Learning antibody design against HypC, swap by swap

The target is hydrogenase maturation factor HypC from Helicobacter hepaticus: MCLAIPSKVVEIKDNNMAVVDTLGVSREASLDLLNESVNIGDWVLLHIGYVMSKIDEESARESLRLYEQILQSMQEEENERIEANK

The starting antibody Fv, numbered sequentially along its heavy (H:) and light (L:) chains, is: VH: EVQLVESGGGLVQPGGSLRLSCAASGFDSDFSKDNWVRQAPGKGLEWVGEIRSKEYGYTTHYAESVKGRFTISRDDSKNSLYLQMNSLKTEDTAVYYCAREGYPPSDDSFGRKSIDPWGQGTTVTVSS VL: DIVMTQTPLSLSVTPGQPASISCKSSQSLLFIFGVQMLNWVLQKPGQSPQRLIYEASNRASGVPDRFSGSGSGTDFTLKISRVEAEDVGVYYCMQNLLLGTFGQGTKLEIK

Predicted complex (target, then binder):
Amino acid sequence: MCLAIPSKVVEIKDNNMAVVDTLGVSREASLDLLNESVNIGDWVLLHIGYVMSKIDEESARESLRLYEQILQSMQEEENERIEANK
Amino acid sequence: EVQLVESGGGLVQPGGSLRLSCAASGFDSDFSKDNWVRQAPGKGLEWVGEIRSKEYGYTTHYAESVKGRFTISRDDSKNSLYLQMNSLKTEDTAVYYCAREGYPPSDDSFGRKSIDPWGQGTTVTVSS
Amino acid sequence: DIVMTQTPLSLSVTPGQPASISCKSSQSLLFIFGVQMLNWVLQKPGQSPQRLIYEASNRASGVPDRFSGSGSGTDFTLKISRVEAEDVGVYYCMQNLLLGTFGQGTKLEIK
């Protein structure tokens, strides 16, 4: 599954830039490709440093839930490997 | 100036309960992730659990050693974080710290988060 | 859990000399935006912990530039270019990619 991880707009800056937060990691992203305005608190999808779209809160939360499940599964696989080598 | 102050520690018997509080002051970031970390006497640091901000639905996660016994909550109107500890074991004896991630260090910092500050800690002793 | 393994567990350093601490994780700490979810935390004697380094290589506010972090994936290093008396304490690596885990700690002492 290719999971697009949503980001939340934290700050809107000059030069059509936004600061976005993804699960506690913040980065600057350009709004140059987006044809609509954004507000602080909006959920967005990014591609290679650009905001590509806005998404609704329900979809954003579901994507984050799925991402956390994938990370948990990866950790469980690694723990099983470590235990098998004991 | 950002400060975290823990309270609510004490002596409790195994099987008992205790509620810790962490009062935050000096900032109003809406994107913080709050953590509880503990340190048993003479031991290293152990992560206990976290609660995400309102923006991330206040989701919580716990270390396996405390899952099902501890509950983290927060009250943004009081700028406070809580740790409800039930079914306490002697292994839970520790100094408990709260720490807040997500407060930006300055206007010029993009995308960087720090666990800052840490409180001075509150001591929980679980002993017969 | 992601296991964090530090080496050495204890260091004794002459003031003015460099120090280096290694931290290895049981899985990659790479997150979105190419960020490495690795922190270094110092606990000085009798004090609360304080963060030194976040995202593997960024110094936290107020941390002297003699501290530097490097590494990626599963292998990370904290270096102190010239150890001072105030650097005494226990150094922990900590991952915040999934849940949270600390290394065992490295006790730094002055000779």

No binder here was made or tested, and both the structures and the binding effects are predictions.

Is the H:G111→S/H:S114→N mutant worth pursuing for binding?

Result: Not for binding; it is predicted to match the starting design, which remains our reference, the best so far. In CDR-H3, the new serine only grazes target S26 (target residues carry no prefix), and the asparagine finds no steady partner. Elsewhere, H:K113 gains a hydrogen bond to the G24 backbone while salt bridges to E68 and R27 disappear, so gains and losses may cancel.

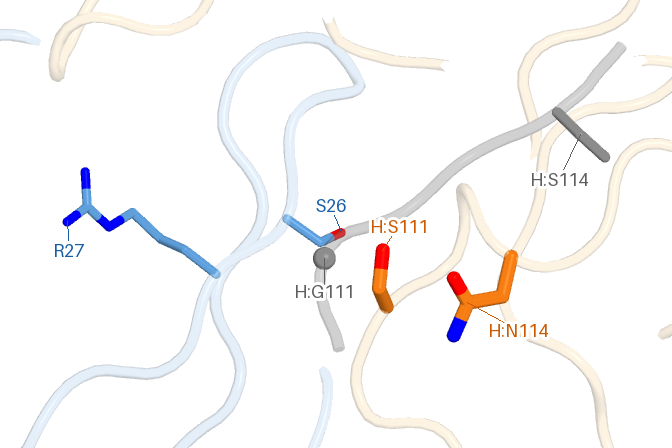
H:G111→S/H:S114→N near S26 and R27, with old side chains gray, new ones orange and target residues blue. Here and below, any dashes link polar atoms that lie close in one sampled model; a bond that most other predictions lack is treated as absent in the text.

Is the H:K33→R/H:E55→D/L:F33→L version a better binder than the reference?

Result: No, they are predicted to be on par. In CDR-H2, H:E55 merely rested against K8, whereas the shorter aspartate forms salt bridges with K8 and R61. The CDR-L1 leucine trades V25 for I5, and the CDR-H1 arginine brushes L23. The binder also shifts, and H:Y56 loses W43 and its bond to the D21 backbone, perhaps offsetting the new charge pairs.

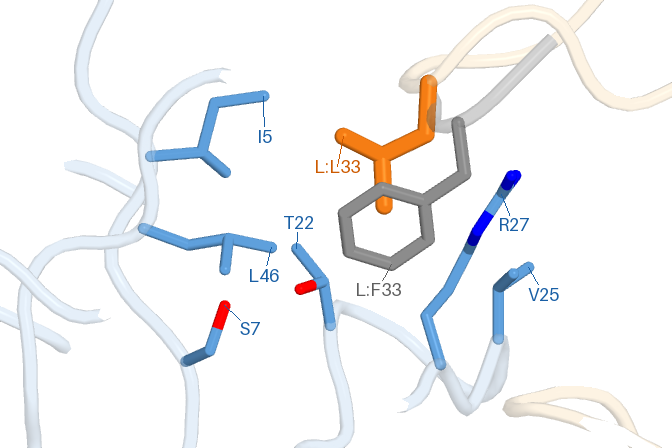
L:F33→L beside target I5, V25, R27 and L46.

Does H:G57→W/L:I32→L/L:V35→W/L:L98→A damage the interface?

Result: Yes, predicted binding suffers. In the reference, H:G57 lies near R61, L:I32 meets I5 and T22, L:V35 meets V25, and L:L98 meets Q75. Tryptophans could crowd these sites while alanine removes packing, but the mutant cannot be placed reliably enough to tell.

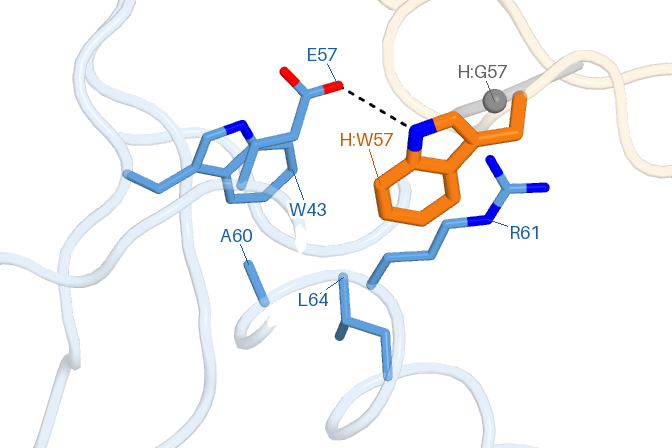
H:G57→W with target W43, R61 and L64.

Is H:E55→D/H:P105→K/H:R112→G worth pursuing for tighter binding?

Result: No, predicted binding is essentially unchanged. The aspartate again pairs with K8 but also approaches the like charge of E57. In CDR-H3, the lysine reaches V10 and I40, where proline had no steady contact, and glycine gives up a faint touch on S26. Losing the salt bridge between L:E55 and R27 may help cancel the gains.

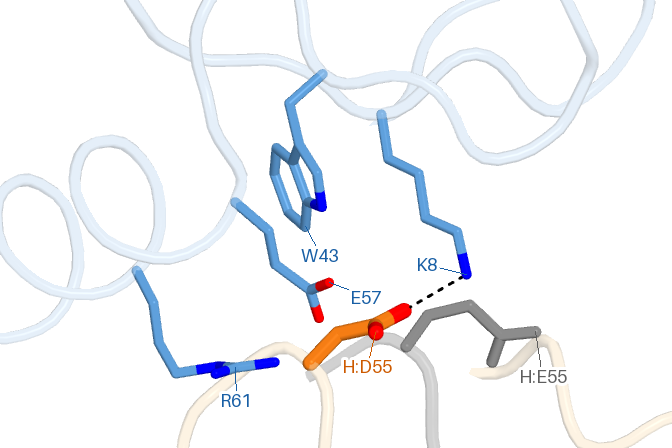
H:E55→D among target K8, W43, E57 and R61.

Does the H:K113→Y/L:F31→L/L:E55→Y/L:L97→I version bind better than the reference?

Result: No, it is predicted to be a poorer binder. L:F31 had covered the hydrophobic L23, V25 and Y67, and L:E55 had paired with R27; the other swapped residues had no lasting contacts. Removing the ring or the charge could be costly, though the mutant's placement is too uncertain to show this.

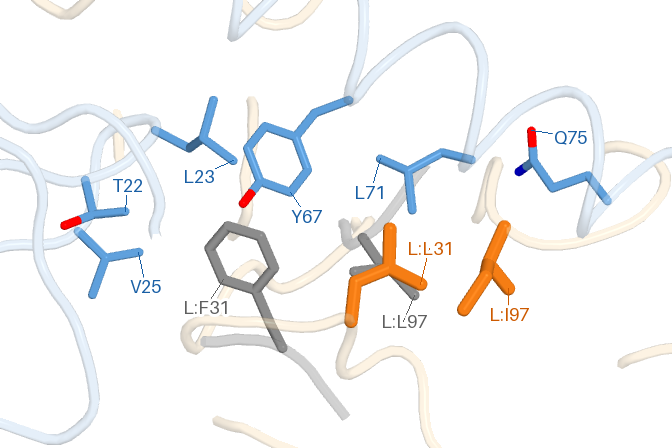
L:F31→L/L:L97→I with target L23, V25, Y67 and L71.

Can you tell whether H:Y56→K/H:G57→S/L:I32→Y/L:E55→I harms the interface?

Result: Predicted binding holds, but in a different pose. H:Y56 had hydrogen-bonded to D21 and the L23 backbone while lying against W43 and L64; the lysine instead meets Q69, Q72 and S73. L:Y32 settles on M74, L:I55 skims L23 to V25, and H:S57 has no steady partner. This tie therefore says little about whether lysine suits the tyrosine's original site.

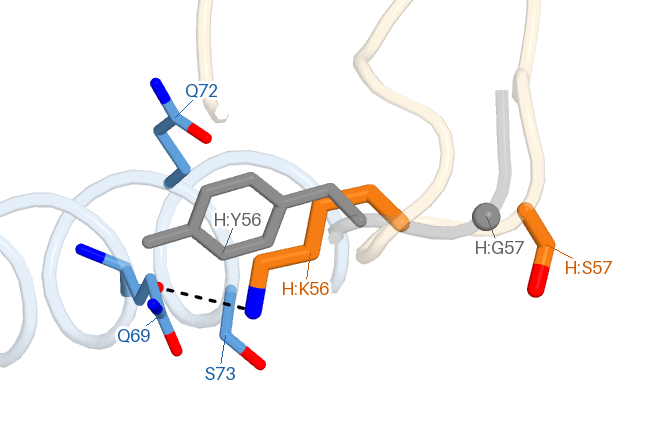
H:Y56→K/H:G57→S near target Q69, Q72 and S73, with the old binder laid onto the new pose.

Is the L:F33→L/L:N96→H mutant worth pursuing?

Result: No, it is predicted to bind worse. L:F33 had rested on V25, R27 and L46, while L:N96 in CDR-L3 had no stable contact. The same leucine was tolerated earlier, so the histidine or the combination may be responsible, but there is no dependable structure to explain how.

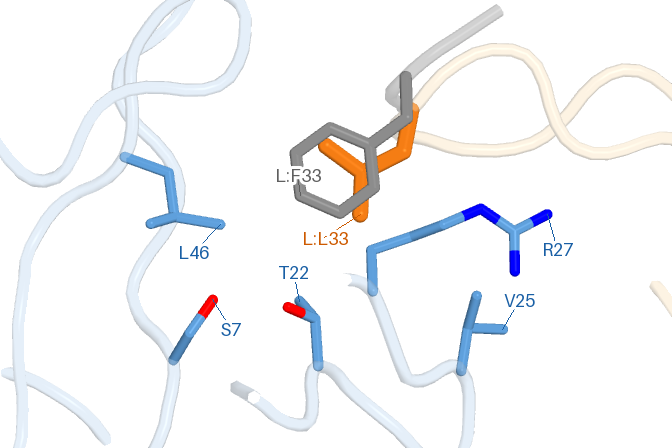
L:F33→L near target V25, R27 and L46.

Is the L:Q27→K/L:F33→Y version a better binder than the reference?

Result: No, the two are computed to be about level. In CDR-L1, tyrosine keeps the ring against R27 and L46 and adds hydrogen bonds to S7 and T22. Lysine, replacing a glutamine that skimmed Q75 and E78, brings positive charge near R81. That repulsion, along with lost packing on Y67 and Q75, may absorb any benefit.

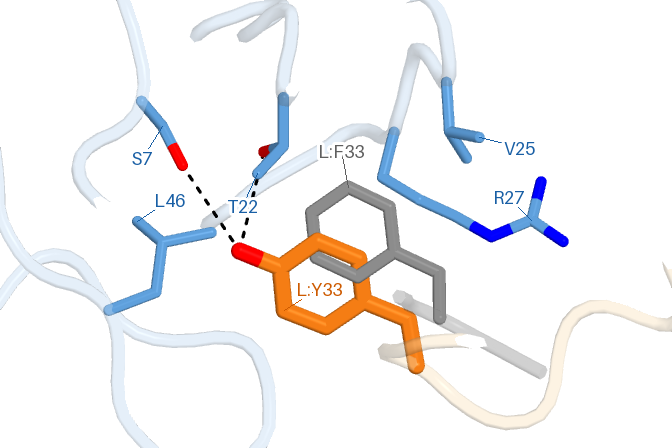
L:F33→Y with target S7, T22, R27 and L46.

Would H:Y56→N/L:I32→L damage the interface?

Result: Yes, predicted binding suffers badly. Asparagine can form hydrogen bonds, but lacks the reach and aromatic face that tyrosine offered D21, L23, W43 and L64. That is a plausible cause, although the leucine also changes the shape presented to I5 and T22, and no reliable pose emerges.

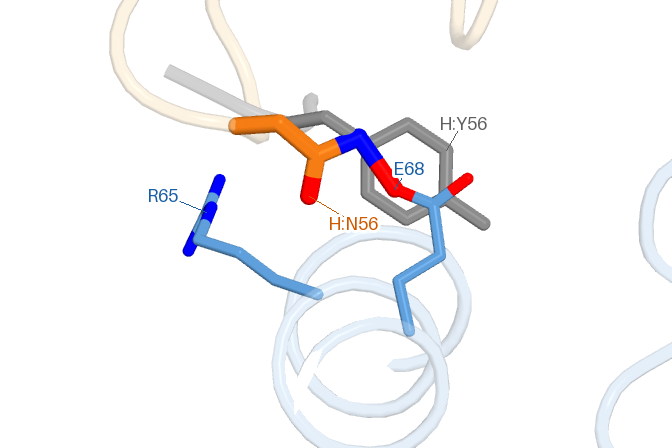
H:Y56→N near target R65 and E68, with the old binder laid onto the new pose.

Is H:F110→Y/L:F31→M/L:F33→N worth taking further for binding?

Result: No, it is expected to bind worse. CDR-L1 gives up the rings that covered L23, V25, L46 and Y67, while the CDR-H3 ring that met E28 acquires a hydroxyl. Flexible methionine and polar asparagine may cover that hydrophobic surface poorly, though the new arrangement is uncertain.

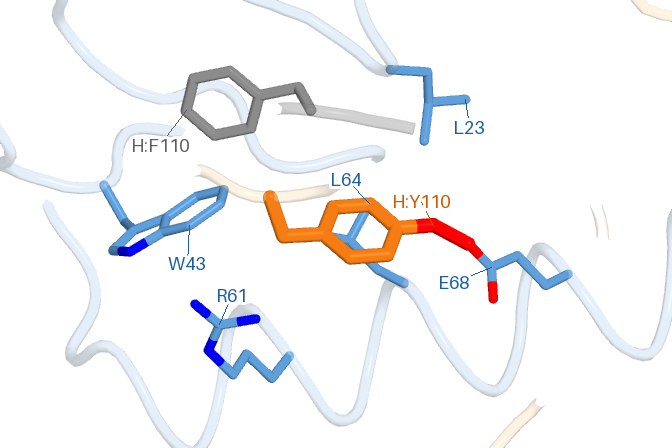
H:F110→Y near target L23, W43 and L64, with the old binder laid onto the new pose.

Does the H:F31→L/H:Y56→W/H:F110→W/L:F33→D version outdo the reference?

Result: No, it is modelled as a poorer binder. The swaps shrink the side chain at K8 and V10, enlarge the one at E28, remove the tyrosine hydroxyl near D21, and put a charge where a ring met V25 and L46. Any could hurt, and without a trustworthy pose the cause stays open.

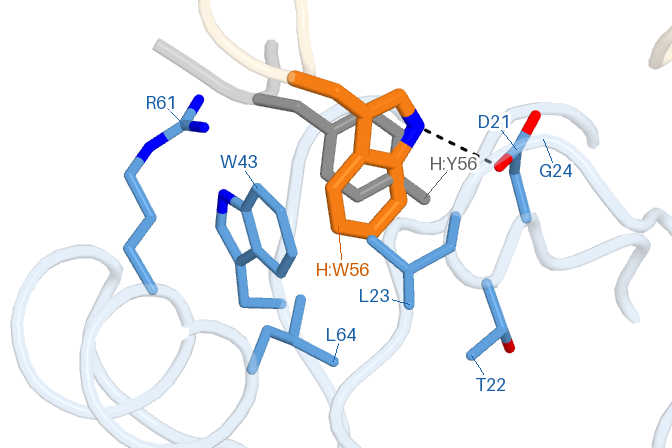
H:Y56→W with target D21, L23, W43 and L64.

Can you tell whether H:E55→D/L:I32→P damages the interface?

Result: It is predicted to benefit binding, and this mutant becomes the reference. Aspartate adds a salt bridge to K8 and bonds to R61 through its backbone. Proline keeps I5 and trades T22 for Y67, while its neighbours L:F31 and L:F33 pick up T22; the R27 salt bridge is lost. Earlier mutants with this aspartate only tied, so proline may help by stiffening CDR-L1, but neither swap is tried alone.

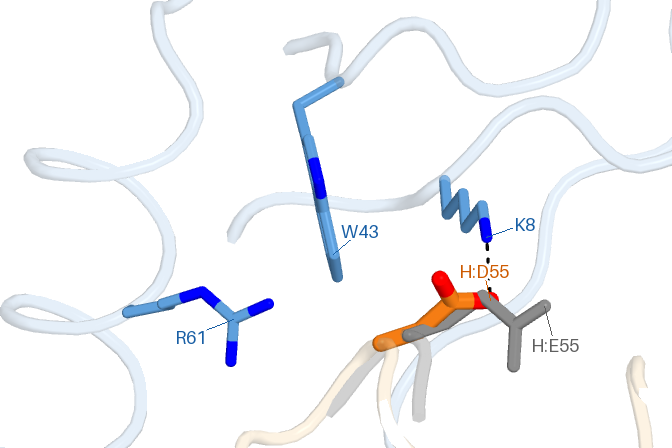
H:E55→D beside target K8, W43 and R61.

Is the L:F31→N/L:P32→V mutant worth pursuing for binding?

Result: No, it is predicted to bind far worse. Together, the phenylalanine and proline had covered I5, T22, L23, V25 and Y67. A small amide probably suits this largely nonpolar patch poorly, and valine lacks proline's backbone restraint. The mutant has no well-defined placement to confirm either idea.

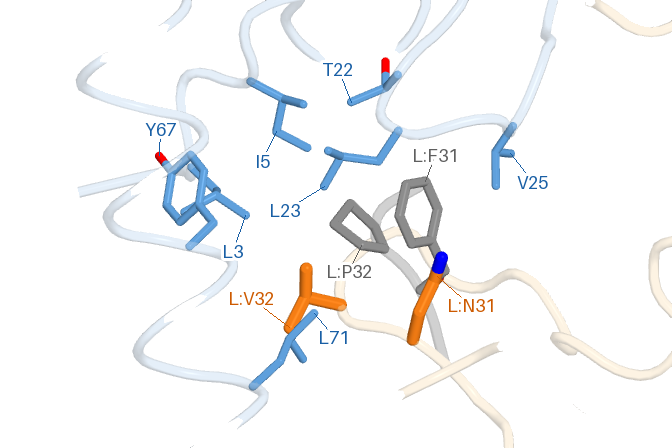
L:F31→N/L:P32→V with target I5, L23, V25 and Y67.

Is the H:S32→V/H:K33→R/H:F110→V/H:G111→S version a better binder than the reference?

Result: Yes, it is predicted to be slightly better, and it becomes the reference. In CDR-H1, valine sits against G24, which serine only grazed, and arginine brushes L23. In CDR-H3, H:V110 gives up the ring's contacts with K13, V19 and E28, H:S111 finds no steady partner, and H:Y103 lets go of E11 and V19. Those contacts seem dispensable here, perhaps compensated by the closer fit at G24.

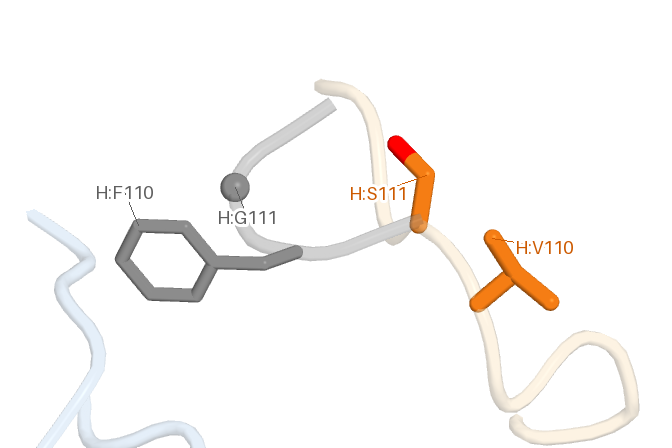
H:F110→V/H:G111→S, with the old binder laid onto the new pose and no target residue close enough to draw.

Does H:S109→G/L:F33→L harm the interface?

Result: Yes, predicted binding suffers greatly. Leucine keeps R27 and L46 but loses the ring's contacts with I5 and T22. Glycine drops faint touches on E11 and K13 and may loosen CDR-H3. Elsewhere, H:Y56 loses its bond to the D21 backbone and L:F31 leaves Y67. Since this leucine has been tolerated before, the wider disturbance may matter more than its own lost contacts.

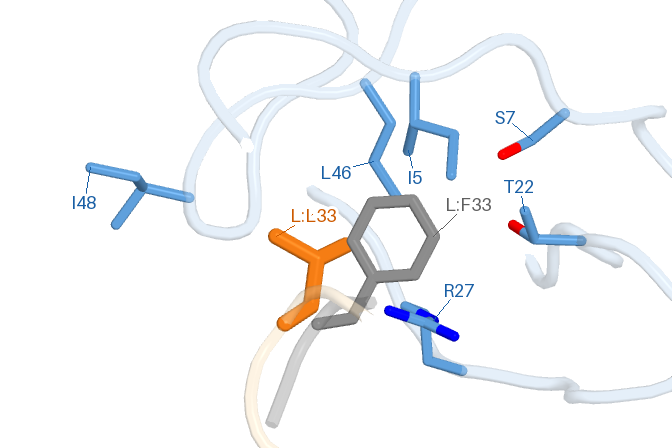
L:F33→L among target I5, T22, R27 and L46.

Is H:V32→T/H:Y56→M worth following up for binding?

Result: No, it is computed to bind far worse. Methionine cannot reproduce the tyrosine's hydrogen bonds to D21 and L23 or its flat face against W43 and L64, and threonine adds polarity where valine met G24. Losing the tyrosine seems the likelier cause, but the swaps come together and the pose is unresolved.

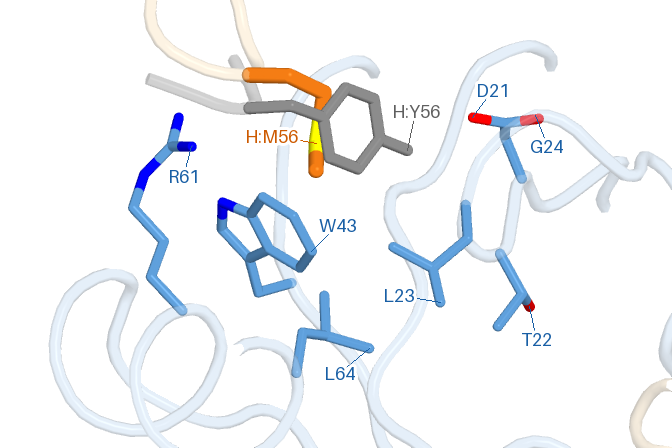
H:Y56→M with target D21, L23, W43 and L64.

Does the H:E101→L/H:I115→H/L:F33→L version bind better than the reference?

Result: Yes, it is the better predicted binder and becomes the reference. Neither CDR-H3 position holds the target steadily before or after, and L:L33 keeps only R27, so direct contacts do not explain the gain. Elsewhere, H:V32 reaches L23, L:Q27 bonds to the Q75 backbone, and L:L98 meets E68. The CDR-H3 swaps may indirectly adjust how the loops sit.

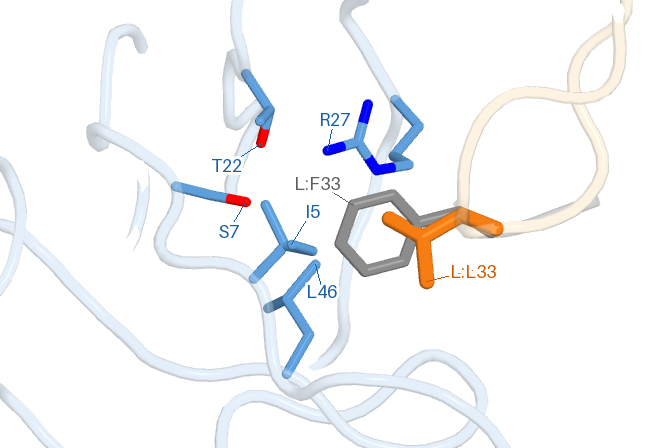
L:F33→L near target I5, T22, R27 and L46.

This mutant is the best overall and is predicted to bind far better than the start. It carries H:S32→V/H:K33→R/H:E55→D/H:E101→L/H:F110→V/H:G111→S/H:I115→H/L:I32→P/L:F33→L, and its interface is modelled with confidence.

Its sequence is: VH: EVQLVESGGGLVQPGGSLRLSCAASGFDSDFVRDNWVRQAPGKGLEWVGEIRSKDYGYTTHYAESVKGRFTISRDDSKNSLYLQMNSLKTEDTAVYYCARLGYPPSDDSVSRKSHDPWGQGTTVTVSS VL: DIVMTQTPLSLSVTPGQPASISCKSSQSLLFPLGVQMLNWVLQKPGQSPQRLIYEASNRASGVPDRFSGSGSGTDFTLKISRVEAEDVGVYYCMQNLLLGTFGQGTKLEIK

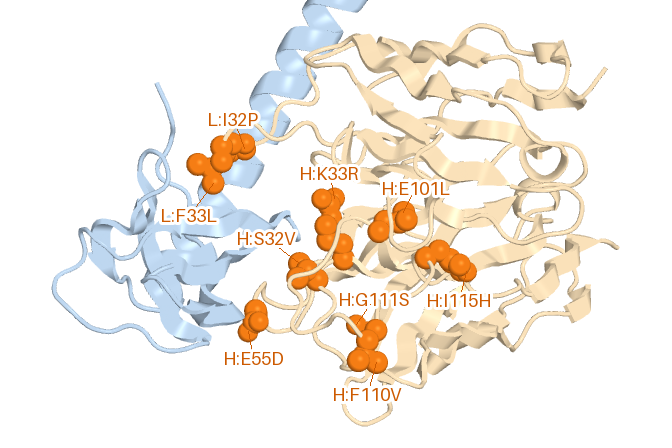
The final complex, with the target pale blue, the binder pale orange and side chains that differ from the start as orange spheres.

What does HypC want from a binder? The predictions favor aromatic rings around target L23. H:Y56 combines hydrogen bonds to D21 and the L23 backbone with packing against W43 and L64, while L:F31 covers T22, L23, V25 and Y67. Nonpolar neighbours complete the patch: H:V32 at L23 and G24, L:P32 at I5 and Y67, and L:V35 and L:M37 at V25. Around it, the favored design matches charges, H:D55 with K8 and H:R52 with E68, and meets the helical stretch from E68 to N79 through the amide of L:Q27 and the leucines L:L97 and L:L98.

The predictions discourage replacing those central rings. Every mutant lacking L:F31 fares worse, as does every one lacking H:Y56 except a lysine mutant that binds in another pose, though all carry other swaps too. At L:33, phenylalanine, tyrosine and sometimes leucine are accommodated, whereas small polar or acidic residues appear only in poorer mutants. Leucine there accompanies a gain, a tie and losses, so it is best judged together with the swaps around it, including those that make no steady contact with the target.